The target is a gliding motility-associated C-terminal domain-containing protein from a Saprospiraceae bacterium, possibly a single domain of it. Its site is a loop of mixed polar and hydrophobic residues, flanked by helices, a second loop and strands bearing aromatic and basic side chains.

Target sequence: MRTILSMIFSTAFFIQAYTMKVSVEALNYELICTEMVYFTAPSQTQFDVGDDIYVRLDCVDPQFIQSVRLYLGHQLVGTDGTAPYEWCKPNSSEHPALRDMQAGNYSLTAKVQYTCGNYRYFTKKIKVGFIRPALVFVGDLNLTWLTSLKHQHTDWSFFAYQLGAEIFIKADQCNRPMGQVIWYDRNGKISARFSRNSQYQGRFQSAKLVKVINSGCRS

The starting design is a helical minibinder of 65 residues: MSKSSRALLELLVKYGIPVTKEEFDKVFDEAASRANDADMPMPDYLAQYLGDGKAFRKLVREALK

This is the structural model for those sequences.
Amino acid sequence: MRTILSMIFSTAFFIQAYTMKVSVEALNYELICTEMVYFTAPSQTQFDVGDDIYVRLDCVDPQFIQSVRLYLGHQLVGTDGTAPYEWCKPNSSEHPALRDMQAGNYSLTAKVQYTCGNYRYFTKKIKVGFIRPALVFVGDLNLTWLTSLKHQHTDWSFFAYQLGAEIFIKADQCNRPMGQVIWYDRNGKISARFSRNSQYQGRFQSAKLVKVINSGCRS
Amino acid sequence: MSKSSRALLELLVKYGIPVTKEEFDKVFDEAASRANDADMPMPDYLAQYLGDGKAFRKLVREALK
């Protein structure tokens, strides 16, 4: 009886001593309530004037996070209490501070409030630049593939847009009930397709019209 | 304990690095900053140290400066 009881006490002491060999472990619940968030959007740090900036933060263990407040510089953009934490969603008009962005250097800062009452900040720096001079580029716009495409589709409308340093061609199938909007790069490669009825045009929502090439739409 | 904090604690235990609560918080903040700069969660970022105690001790030392 004594030998068995002695081994039980020795085992319990050893287990307790082993679990407390790092001082942080002895204090773990009350002192280790933090969790990080990380930006899964935006994936880029460079934007053009007029861009909308979708922001998404993810975390591994959201049960420790009460809420996330997103700031642009010192301006509160909004608060989200439920993972994934999102602002400026493409199909919404919410969070105007992140829409139609002006030129500048900005910090996106997440203030993470933990359920234990503590908090942390997480930051991503971004830059919104100036649009390239559109007049010089539009004056040089002479694309053989586009001429051919216009002849093949006289009932489409074609527009030149600038997005950052690049020109894209918007083709609008405006006379078709279920028509598409097709975005071509300067080499004639399709970059994106959207329904004409969709408000979402992806990154092209921030593109700036620089020239009406052709209008085939019937009024 | 969150999974991110546990991942850090497990490395500290693995390499025998005793820390106070304040020191743990400093190492957490440094590791979280680096993981955030890499756009990844803390456990994935810290996995690189599972076989490299020398690099992990350097991270800890730099965080506590």

All structures and effects here come from computational assessment of the interface, not from experiment. Each mutant is made from, and compared with, the best design so far, called the parent.

The first mutant combines N36D and M42P. Binder N36, in helix 2, lies against target F39 and hydrogen-bonds to the backbone of target T123, while M42, in helix 3, rests on target M36. The pair is predicted to be severely damaging, and no reliable pose emerges. Aspartate lacks the amide's hydrogen-bond donor and proline may distort the helix, so either could be responsible.

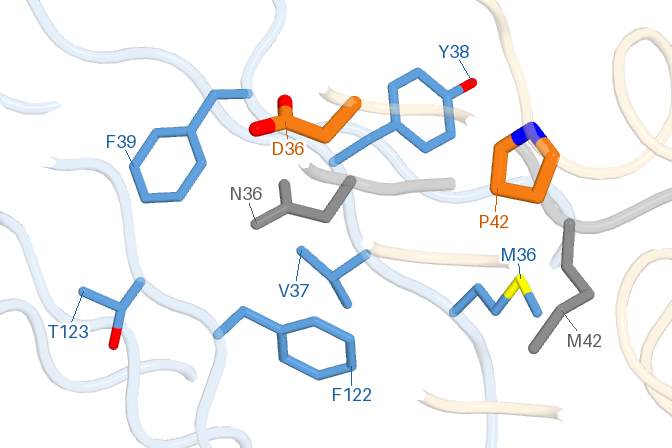
N36D and M42P near target M36, F39 and T123, with old side chains gray, new ones orange and target residues blue. Dashes in these pictures mark polar contacts in a single prediction; the description keeps to bonds found in a majority of the models.

F24R replaces a helix 2 ring that sits against target I32. Computed binding goes down sharply, and the binder cannot be placed with confidence. A charged side chain probably suits this hydrophobic patch poorly.

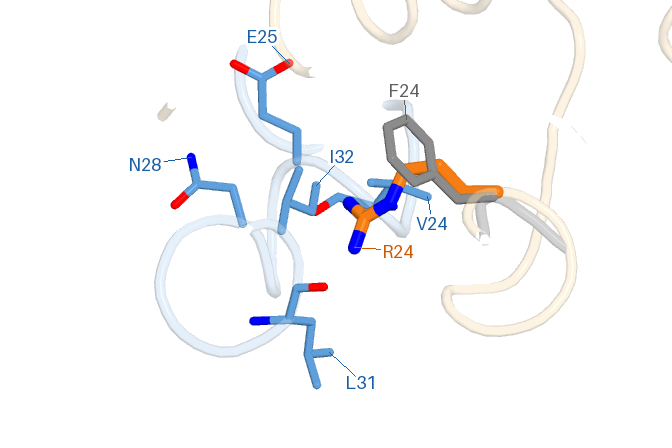
F24R laid onto the parent's pose, beside target N28, L31 and I32.

K3Y comes with V19S. Binder K3 lies along target V60 and D61, with a backbone hydrogen bond to the latter, and binder V19 grazes target V22, S23 and V24. Together they are predicted to be highly damaging. With no dependable pose, the cause is uncertain, though losing a positive charge beside target D61 may contribute.

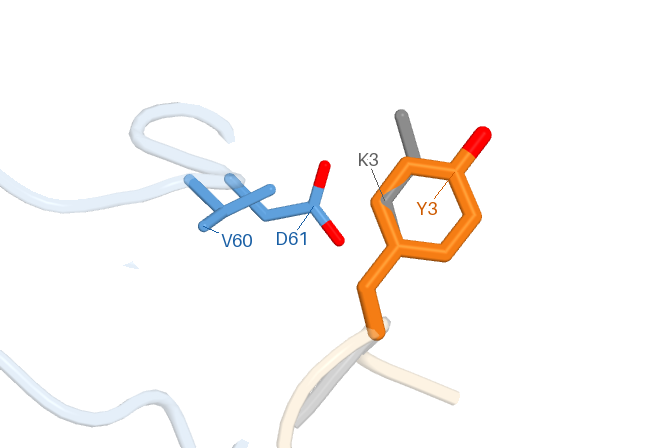
K3Y beside target V60 and D61.

I17W and P41Y put aromatics into the binder's loops. I17 has no lasting target contact, whereas P41 nestles against target Y38 and V60. Computed binding falls steeply, leaving no clear binding mode. Tyrosine may disturb the fit of the compact proline, but the tryptophan's effect cannot be separated out.

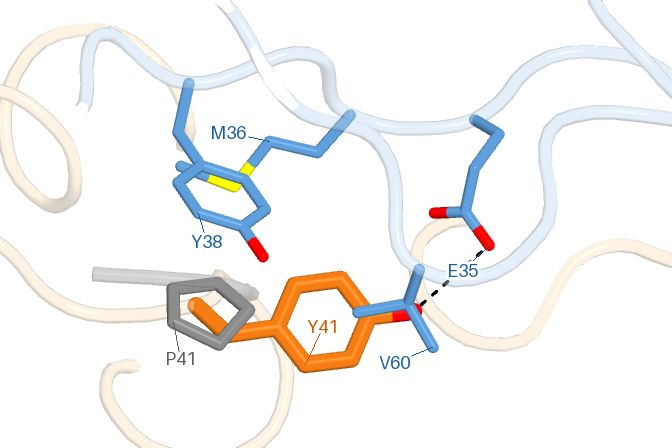
P41Y among target E35, M36, Y38 and V60.

D39G removes a binder loop side chain that forms a salt bridge with target K124. The mutation is predicted to be strongly advantageous, and this mutant becomes the parent. G39 only brushes target Y38 and F39, but binder N36 now meets target Y38, and binder V13 reaches target E25. Glycine's backbone freedom may let the end of helix 2 settle better, outweighing an exposed salt bridge.

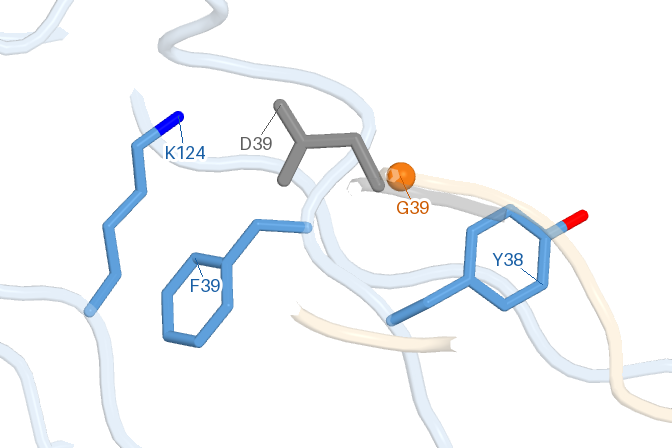
D39G near target Y38, F39 and K124.

The next mutant carries P18K and N36E. Binder P18 touches target K21, while N36 leans on target Y38 and hydrogen-bonds to the backbone of target F39 and T123. Computed binding goes far down, with no trustworthy pose. Glutamate is longer than asparagine and its side chain lacks a donor, which may break those bonds, although losing the proline could also matter.

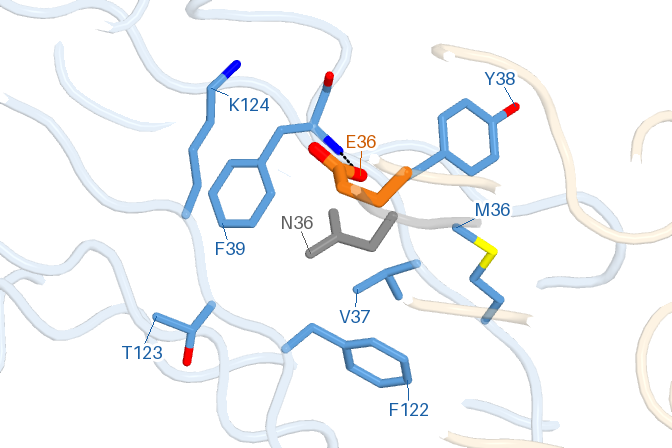
N36E near target Y38, F39, T123 and K124.

M42Y alone changes the helix 3 methionine that rests on target M36. It is predicted to be very damaging, and the complex becomes uncertain. A rigid, polar-tipped ring presumably cannot fit where the flexible methionine does.

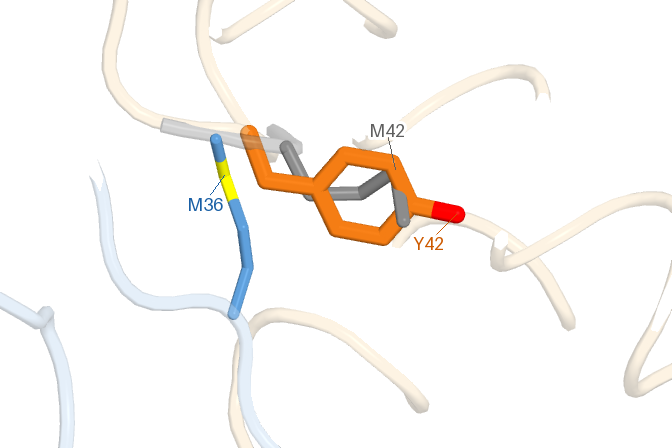
M42Y beside target M36.

V19L is paired with N36F. Binder V19 skims target V22 and V24, and N36 holds the backbone of target F39 and T123. A large drop in computed binding follows, without a credible pose. Phenylalanine cannot make the amide's hydrogen bonds, making it the likelier cause, though it is not tested alone.

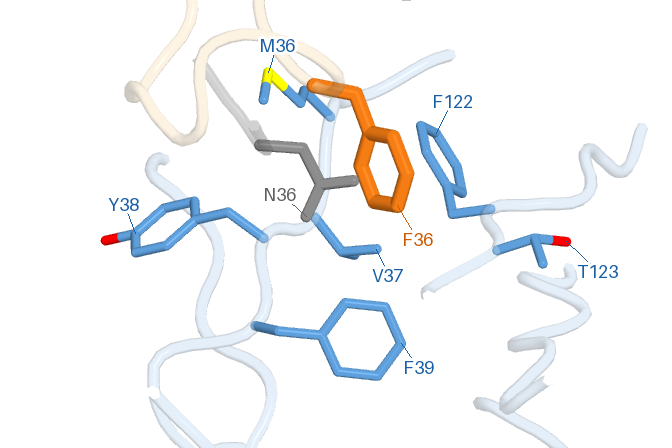
N36F near target Y38, F39, F122 and T123.

L9Y enlarges a helix 1 residue that contacts target V24. The change is predicted to be tolerated, with computed binding about level, and the parent keeps its leucine. Y9 meets the same valine, suggesting room for a ring but nothing to gain from it.

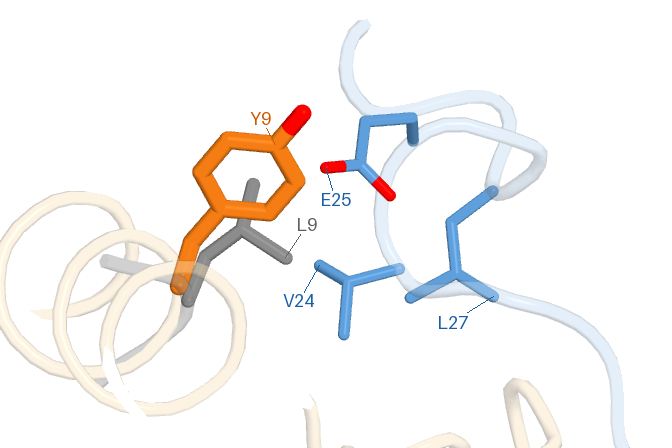
L9Y beside target V24, E25 and L27.

N36F returns alongside P41G. Both original residues touch target Y38, with N36 also bonding to the target backbone and P41 meeting target V60. The combination is predicted to be severely damaging and yields no convincing placement. Lost hydrogen bonds, lost proline packing or a looser loop could each explain it.

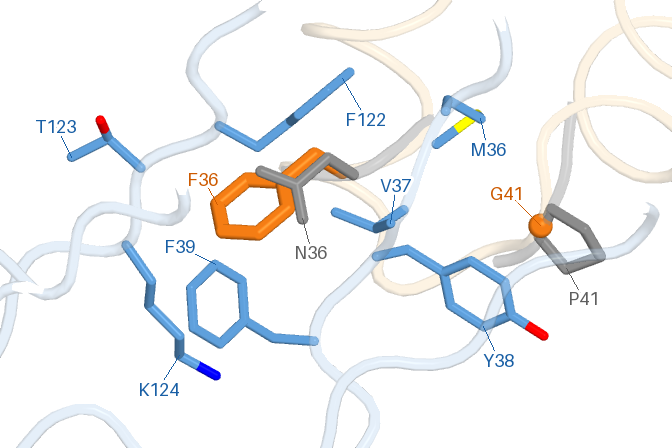
N36F and P41G laid onto the parent's pose, near target Y38, F39 and T123.

G39F puts a ring on the binder glycine that lightly touches target Y38 and F39. Computed binding goes down, so glycine stays. F39 reaches target S43, but that contact apparently does not repay the loss of a small, flexible residue.

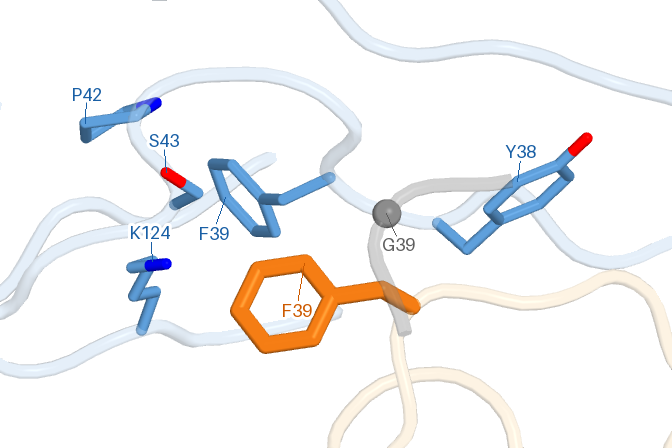
G39F among target Y38, F39, P42, S43 and K124.

A38L in helix 2 and Q48K in helix 3 alter positions with no persistent target contact. The pair is predicted to be advantageous, and both are carried forward. Neither new side chain engages the target steadily. Elsewhere, binder F28 gains target R120, while binder L12 and V13 lose their packing against target V24 and E25, respectively. These shifts do not clearly explain the gain, and neither mutation can be credited alone.

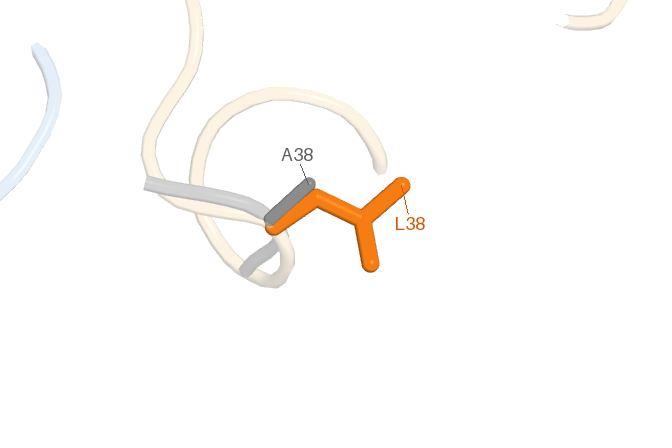
A38L, with no target residue close enough to be drawn.

S4T and S5A sit early in helix 1, where S4 hydrogen-bonds to target E35 and S5 to the backbone of target L31 and T34. Computed binding goes up, making this mutant the parent. T4 keeps the bond to target E35 and adds contact with target M36, while A5 rests on target T34. Binder S2 also gains target D61 as binder M1 leaves target I32. Better nonpolar packing plausibly outweighs the lost serine bonds, though each mutation's share is unknown.

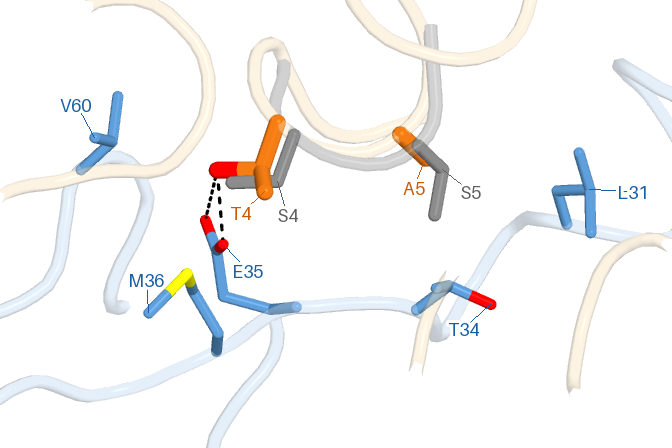
S4T and S5A near target L31, T34, E35 and M36.

F28D replaces the helix 2 ring spanning target T34, E35 and R120. It is predicted to be damaging and is not kept. D28 forms a salt bridge with target R120, but binder D25 loses its own, and binder A5 parts from target T34. Despite new contacts with target I32 and F122 elsewhere, the mutant seems to give up broad packing merely to change the arginine's partner.

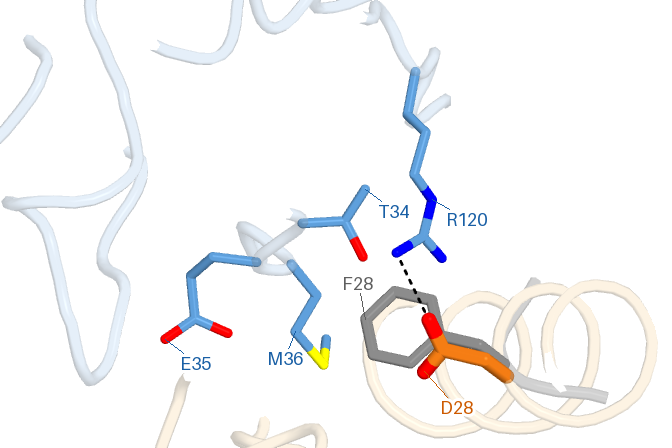
F28D beside target T34, E35, M36 and R120.

V13Y accompanies P41F. Binder V13 just reaches target V24, and P41 sits against target Y38 and V60. Computed binding drops markedly. Y13 finds no stable partner, while F41 keeps the proline's contacts and adds target D58 and C59. However, binder N36 loses its bond to target T123, and binder T4 and A5 lose their packing. The larger ring may lever the binder out of position, though V13Y could contribute.

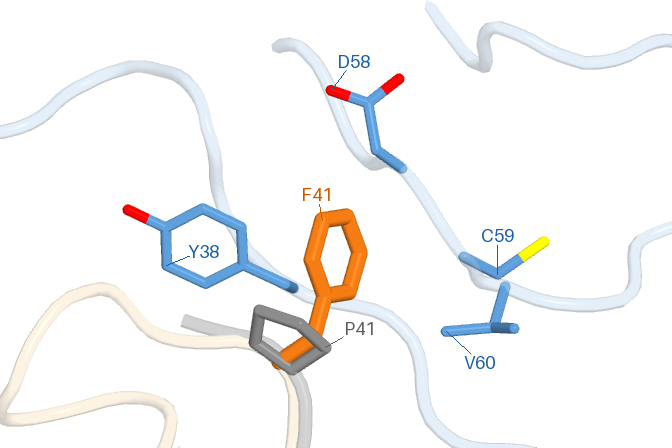
P41F with the parent laid onto the new pose, near target Y38, D58, C59 and V60.

V19Y and F28L change a loop residue that grazes target T19 and L27 and the ring covering target T34, E35 and R120. This pair is predicted to be strongly damaging. Y19 settles on target L27, L28 meets target M36, and binder K21 pairs with target E30. Meanwhile, binder A5, A35 and P41 lose target T34, M36 and V60, respectively. The central packing appears to loosen, through either mutation or both.

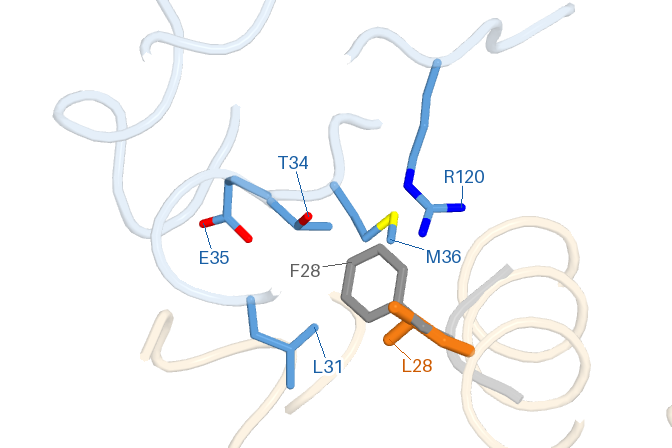
F28L near target T34, E35, M36 and R120.

The best design carries S4T, S5A, A38L, D39G and Q48K. Its computed binding is far above that of the start, and its interface is predicted with confidence.

Final sequence: MSKTARALLELLVKYGIPVTKEEFDKVFDEAASRANDLGMPMPDYLAKYLGDGKAFRKLVREALK

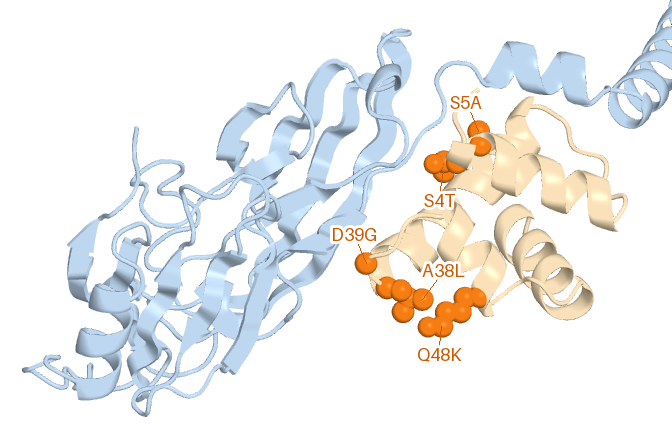
The final complex, with the target pale blue, the binder pale orange and side chains that differ from the start as orange spheres.

The predictions favor a binder that closely surrounds target T34, E35 and M36. That means small residues at binder positions 4 and 5, with threonine and alanine preferred as a pair, a phenylalanine at 28 and a flexible methionine at 42. On one side, hydrophobic binder F24 covers the patch at target L31 and I32. On the other, the amide of binder N36 bonds to the target backbone, supported by glycine at 39 and proline at 41. The evidence for N36 and P41, as for binder K3 beside target D61, comes only from double mutants. Binder A32 and A35 against target M36, and binder D25 and D29 paired with target R120, complete the modelled core but are untested.

The predictions disfavor charge at binder positions 24 and 28, rings at 39 and 42, and combinations that replace N36 or P41. Position 9 accepts leucine or tyrosine, and positions outside the interface can help, as 38 and 48 do together. An added contact or salt bridge appears to be worth little if it disturbs the central fit.